# Minibinder design against an Actinomycetes transcriptional regulator

Target sequence: MDATRISELLFGRACRLPIALWILGSQKDRFYQSEPPESLAARTAIRQELERLAEVGLVYKETPDHENRVYYVRTTSPLWEVIRVAAEVIEQLDR

Starting binder sequence: GEARRRSLSAEDVEAFLDMFPDNPDHKLALRLMKRLMPRLARRMGREGLTAFAPEAVRSFARRNPDDPELVDDFVALMDEFHREIEAEQ

All structures and binding effects described here are computed predictions, not measurements.

## E2->I + N23->L

The binder variant E2->I + N23->L ranked worse than the starting design. Both mutations made loop positions hydrophobic: E2 had no lasting contact with the target, and N23 only grazed target F11 and G12. The variant could not be placed reliably on the target, so the contacts offered no explanation.

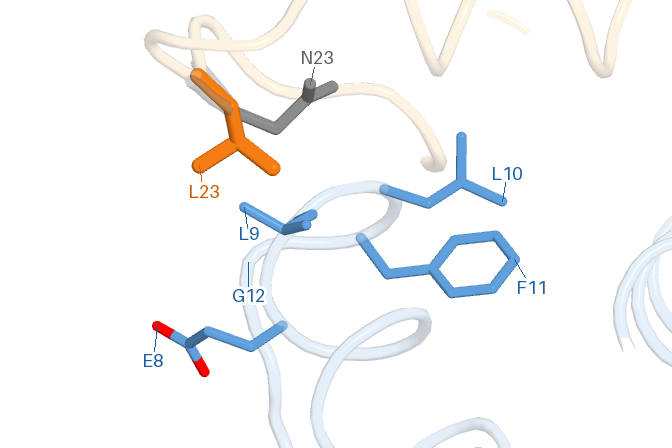
N23->L near target L9, L10, F11 and G12, with the old side chain in gray, the new one in orange and target residues in blue. Each close-up shows one of several predicted models, with close polar atoms joined by dashes; the description keeps to bonds found in a majority of the models.

## E2->F + L40->V

E2->F + L40->V also ranked below the start. It put an aromatic ring in the opening loop and shortened a helix 2 residue that brushed target P78. Valine suits helices less well than leucine, which may have mattered, but the binding mode was too uncertain to tell.

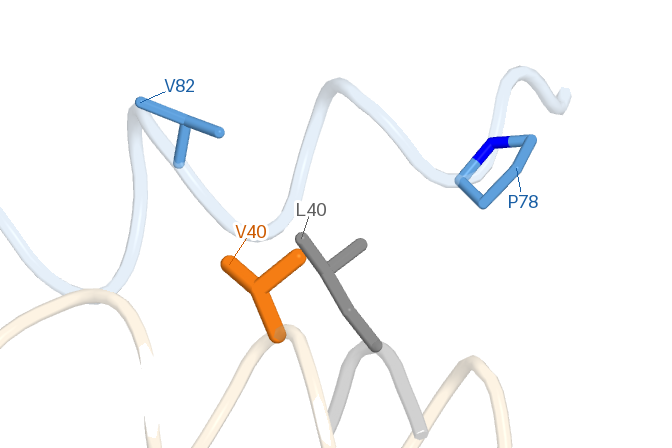
L40->V beside target P78 and V82.

## A15->E + R39->Y

With A15->E + R39->Y, the ranking was again worse. Binder A15, in helix 1, had rested against target V56, while R39, in helix 2, had formed salt bridges with target E81 and E88 and leaned on V85. No dependable complex emerged. Placing a charge against valine and giving up two ion pairs were both plausible costs.

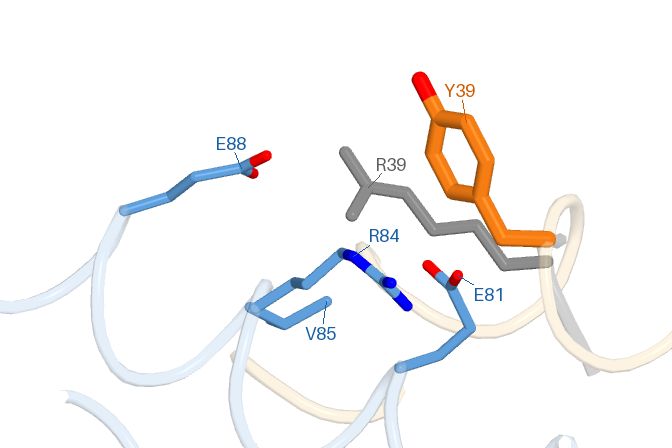
R39->Y with target E81, R84, V85 and E88, the variant overlaid on the earlier design's pose.

## E2->L + R31->L

E2->L + R31->L ranked far better and became the best design so far. In helix 2, R31 had only skimmed target L93, whereas leucine settled against target V89 and Q92. Binder P24 also gained contact with target L10. Since L2 remained unengaged, added hydrophobic packing at position 31 was the likelier cause, although that mutation was never tested alone.

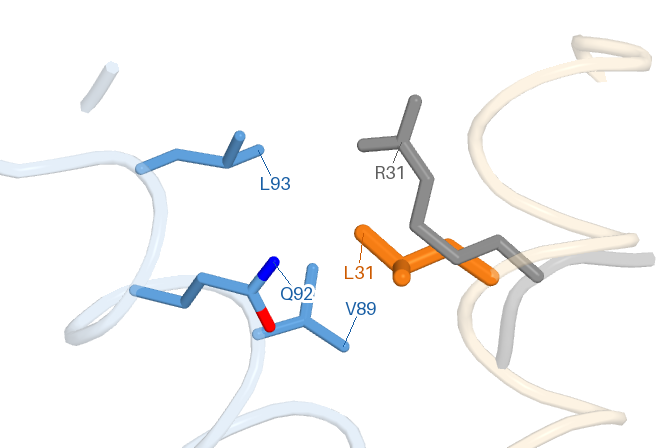
R31->L next to target V89, Q92 and L93.

## G1->P + R35->L

Compared with that new best, G1->P + R35->L ranked far worse. R35, in helix 2, had touched target V85, formed a salt bridge with E88 and hydrogen-bonded to Q92; leucine kept only the V85 contact. Binder M19 also lost target L79, and binder P24 lost target L10. Position 1 stayed free of the target, so the lost interactions may have mattered, but an effect of the proline could not be excluded.

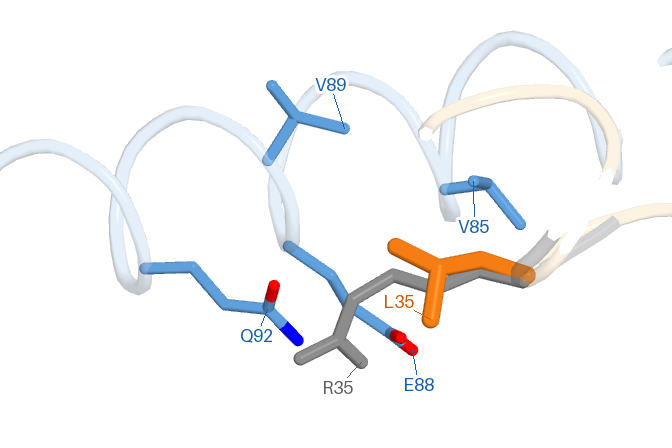
R35->L among target V85, E88, V89 and Q92.

## G1->P + P24->G

G1->P + P24->G left the design ranked far worse, with no trustworthy placement on the target. Glycine removed the ring that had lain against target L10 and probably loosened the loop leading into helix 2. G1->P was shared with the previous variant, so it too remained suspect.

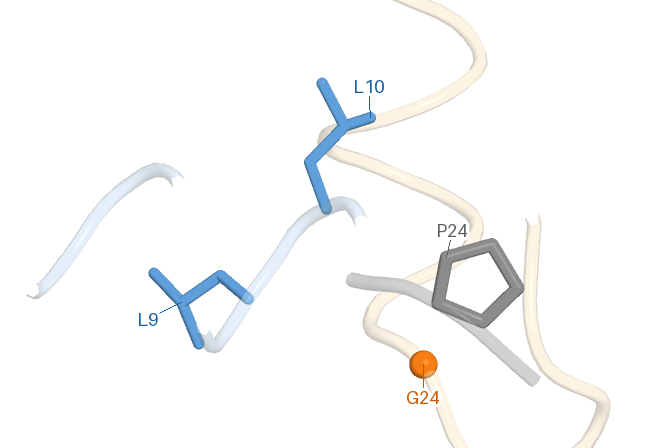
P24->G near target L9 and L10.

## D25->S + G48->N

The variant D25->S + G48->N ranked far worse. Loop residue D25 had contacted target L9 and made a backbone-to-backbone hydrogen bond with it, while G48 sat in a loop outside the interface. Serine could in principle keep that bond, so a change in loop shape at either site was one possible cause. The predicted arrangement was too doubtful to confirm it.

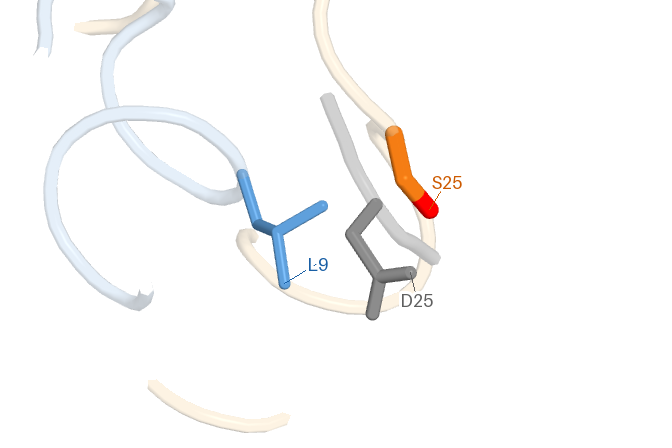
D25->S beside target L9, with the variant superposed on the earlier design's pose.

## A29->E + L31->K

A far worse ranking followed A29->E + L31->K, and the binder's position became uncertain. Both mutations added charge to helix 2, where A29 had lightly touched target L10 and L31 had lain against target V89 and Q92. Lysine resembles the original arginine, so it may have undone the earlier gain at position 31, though the glutamate could also have contributed.

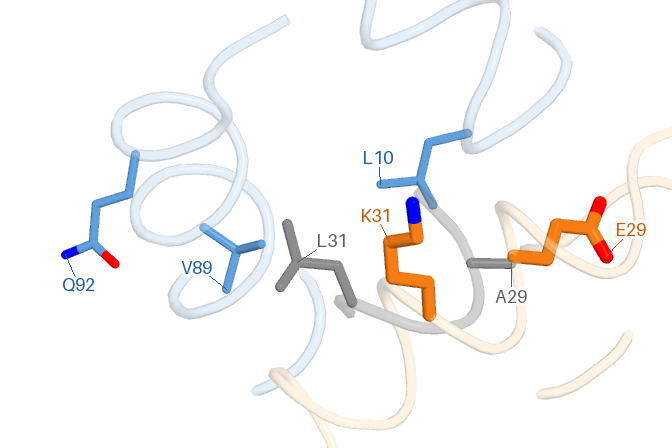
L31->K and A29->E with target L10, V89 and Q92.

## D18->V + L40->N

D18->V + L40->N ranked far worse as well. Binder D18, in helix 1, had been on the fringe of target R16 and V56, and L40 on the fringe of target P78. Such faint contacts did not explain the drop, and no credible complex was predicted. Both replacements are modest helix formers and might have unsettled the binder itself.

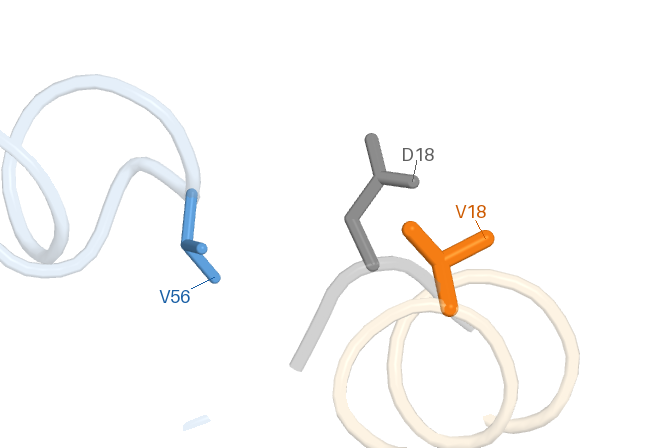
D18->V near target V56.

## F20->Y + L36->F

Enlarging two side chains with F20->Y + L36->F made the design rank far worse. F20, in helix 1, had nestled against target L10 and F11, and L36, in helix 2, against target E81, V82 and V85. The new binding mode was unresolved, but these largely nonpolar sites may have had little room for a hydroxyl or a bulkier ring.

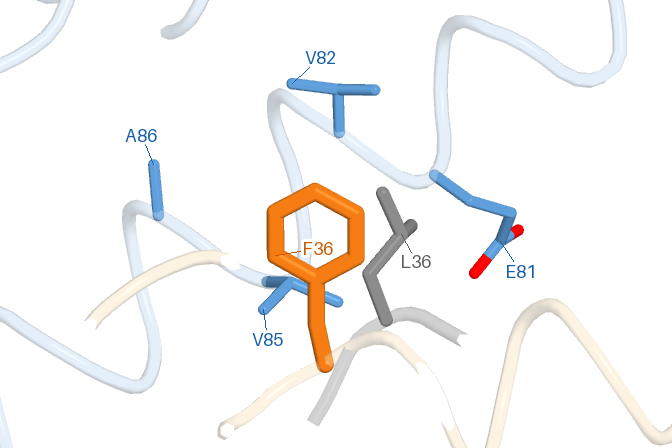
L36->F with target E81, V82, V85 and A86, the variant overlaid on the earlier design's pose.

## L40->A + R43->N

L40->A + R43->N came out far worse in the ranking, without a reliable placement. Asparagine could not reproduce the salt bridge from binder R43 to target E81, and any relief from repulsion by target R84 apparently did not compensate. Alanine favors helices, so if the replacements at position 40 shared a fault, lost hydrophobic bulk fitted better than poor helix formation.

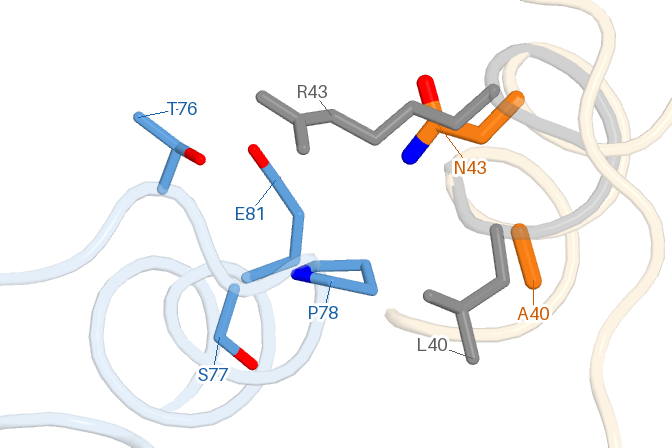
R43->N and L40->A near target T76, S77, P78 and E81.

## A15->L + F20->L

The helix 1 pair A15->L + F20->L ranked far worse. Leucine may have crowded target V56 where alanine had fitted, or covered target L10 and F11 less fully than phenylalanine. The complex was too poorly defined to distinguish these, but keeping both sites hydrophobic was not sufficient.

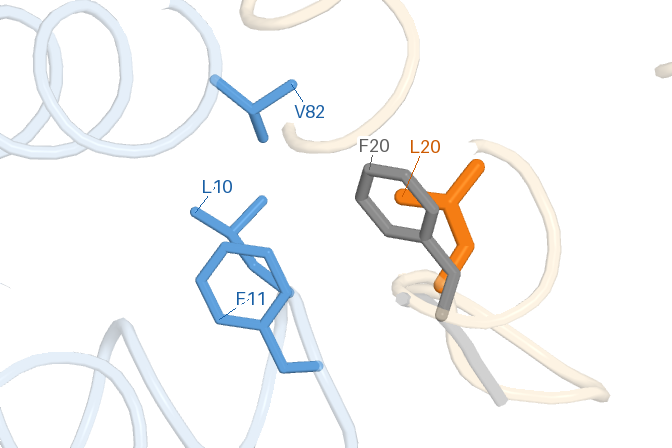
F20->L beside target L10, F11 and V82.

## L8->F + R35->L

L8->F + R35->L ranked better and was carried forward as the best design so far. In the opening loop, L8 had no longer held a stable contact, whereas F8 lay against target P78 and L79. The binder shifted, and L35 met target V89 in place of arginine's contacts with V85, E88 and Q92. Binder D12 reached target P78, M19 exchanged target V82 for F11, and N23 hydrogen-bonded to the backbone of target L9, while binder P21 and P24 lost contacts.

R35->L had ranked far worse alongside G1->P, so its polar contacts were dispensable in at least this setting. The phenylalanine may have favored a pose that suited leucine.

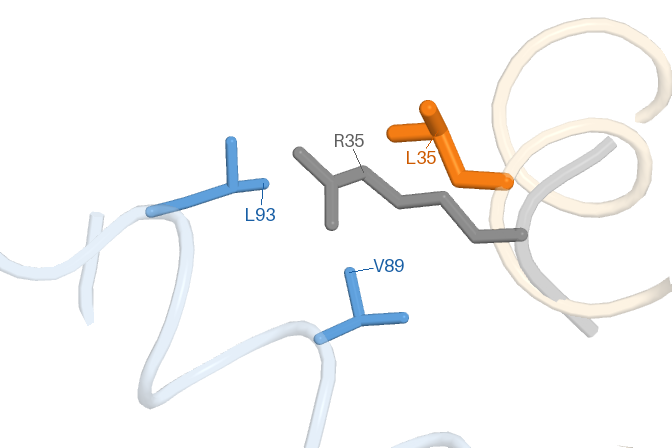
R35->L near target V89 and L93, with the old binder superposed on the new pose.

## L2->I + L36->V

Against this updated design, L2->I + L36->V ranked far worse. After the shift, binder L36 had spanned target L10, V85, A86 and V89, but the shorter valine reached only V85. Position 2 lost its recently acquired contact with target T76. Binder N23 lost its hydrogen bond and R43 some packing, although M19 regained target V82. An underfilled hydrophobic site at position 36 was a reasonable inference.

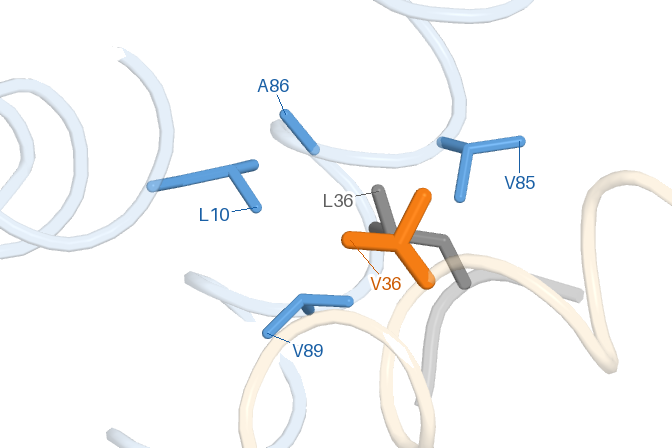
L36->V facing target L10, V85, A86 and V89.

## N23->F + L36->S

Combining N23->F + L36->S gave a far worse ranking and no convincing complex. Phenylalanine lacks the amide with which N23 could bond to the backbone of target L9, and serine put a small polar group against target L10, V85, A86 and V89. Together with the phenylalanine and valine variants, this suggested that position 36 depended on leucine's size and shape.

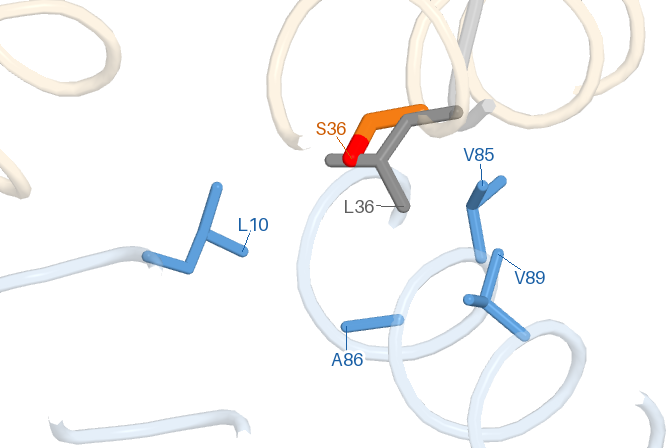
L36->S with target L10, V85, A86 and V89, the variant overlaid on the earlier design's pose.

## N23->Y + L32->I

N23->Y + L32->I ranked far worse. Locally, little was lost: Y23 hydrogen-bonded to the backbone of target L10 instead of L9, and I32, in helix 2, still touched both leucines. Elsewhere, binder F8 lost target L79, D12 lost target P78 and F20 lost target L10, while M19 gained target V82. The changed side-chain shapes may have disturbed the wider fit.

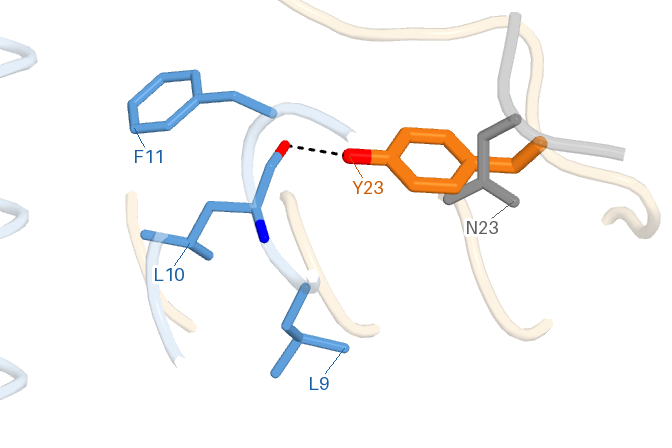
N23->Y near target L9, L10 and F11, with the old binder superposed on the new pose.

## A15->Y + R43->Q

The ranking was worse for A15->Y + R43->Q. Y15 stayed against target V56, but neutral Q43 only brushed target P78 and E81, giving up arginine's salt bridges with E81 and E88. The binder moved, gaining contacts with target Y60, V82 and G12, while binder N23 and L32 both let go of target L9. Either the lost charge pairing or the added bulk could have driven that move.

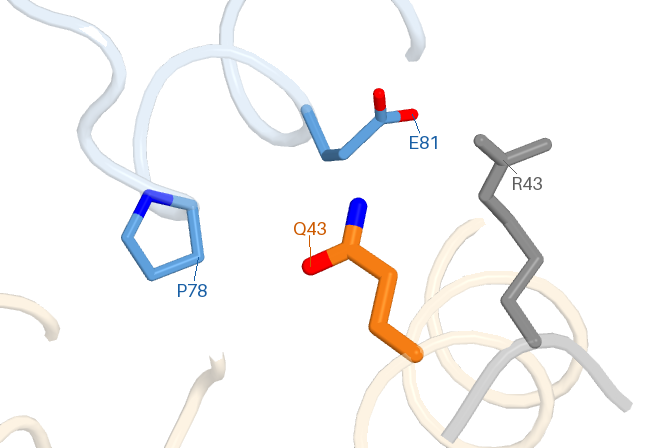
R43->Q beside target P78 and E81, with the old binder overlaid on the new pose.

## R4->E + P21->D

R4->E + P21->D ranked better, making it the best design so far. Neither position, in the opening loop and helix 1 respectively, had a persistent target contact before or after. However, binder D22 now met target R13, and binder N23 touched target F11 and hydrogen-bonded to the backbone of target L10. Replacing the proline may have let these neighbors settle closer, although the added negative charge could also have helped.

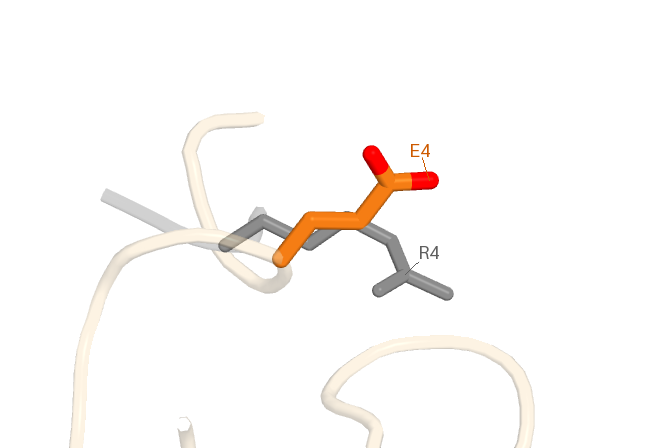
R4->E, with no target residue close enough to be drawn.

## S7->P + A29->K

S7->P + A29->K ranked better and was kept. Position 7 still only grazed target P78, and K29 lost alanine's faint contact with target L9 and L10. Binder N23 lost target G12, and binder L36 lost target V89, so the contacts did not explain the gain. Proline may have stiffened the opening loop in a useful shape.

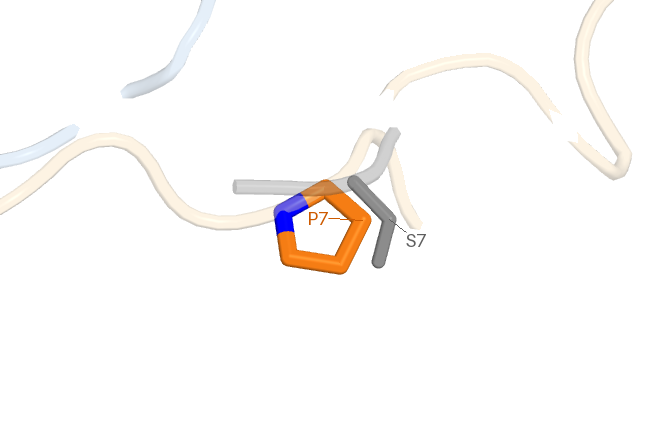
S7->P, with no target residue near enough to be shown.

## The final design

That variant was the best overall, ranking far better than the start, with a confidently predicted interface. It carried E2->L + R4->E + S7->P + L8->F + P21->D + A29->K + R31->L + R35->L.

Final binder sequence: GLAERRPFSAEDVEAFLDMFDDNPDHKLKLLLMKLLMPRLARRMGREGLTAFAPEAVRSFARRNPDDPELVDDFVALMDEFHREIEAEQ

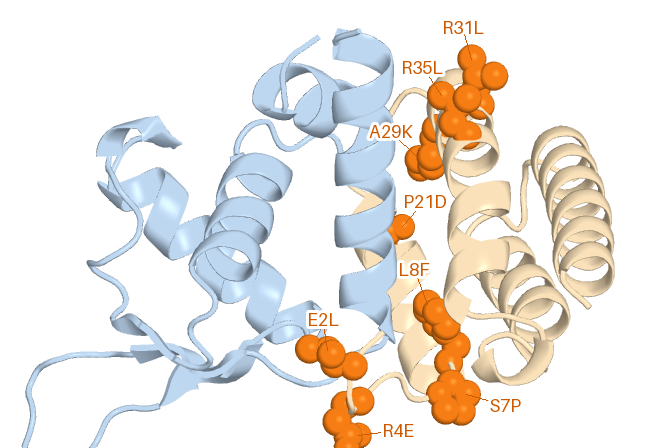
The final complex, with the target pale blue, the binder pale orange and side chains that differ from the start as orange spheres.

## What the predictions favor for this target

The predictions favored a closely fitted hydrophobic center. In the final model, binder F8 lay against target P78 and L79, F16 against L79 and V82, M19 against F11, V56 and L79, and F20 against L10 and F11. Binder A15 supplied a small side chain beside target V56. From helix 2, binder leucines 28, 32, 36 and 40 together covered target L9, L10, V82 and V85. Leucines at 31 and 35 arrived in improved variants, but neither kept a clear contact in the final model.

Around that center, the predictions favored matched polar groups. Binder N23 hydrogen-bonded to the backbone of target L9 and L10, and the backbone of target R16 was hydrogen-bonded to binder M19. Binder D22 paired with target R13, binder R43 with target E81 and E88, and binder R39 hydrogen-bonded to target Q92.

The changes to avoid, on these predictions, were resizing binder F20, L36 or L40, enlarging A15, replacing N23 with a bulky hydrophobic residue, and removing the positive charge at 39 or 43. Every mutation came with a partner, so these preferences remain inferences, and R35->L showed that the same mutation could appear in both a better and a worse variant.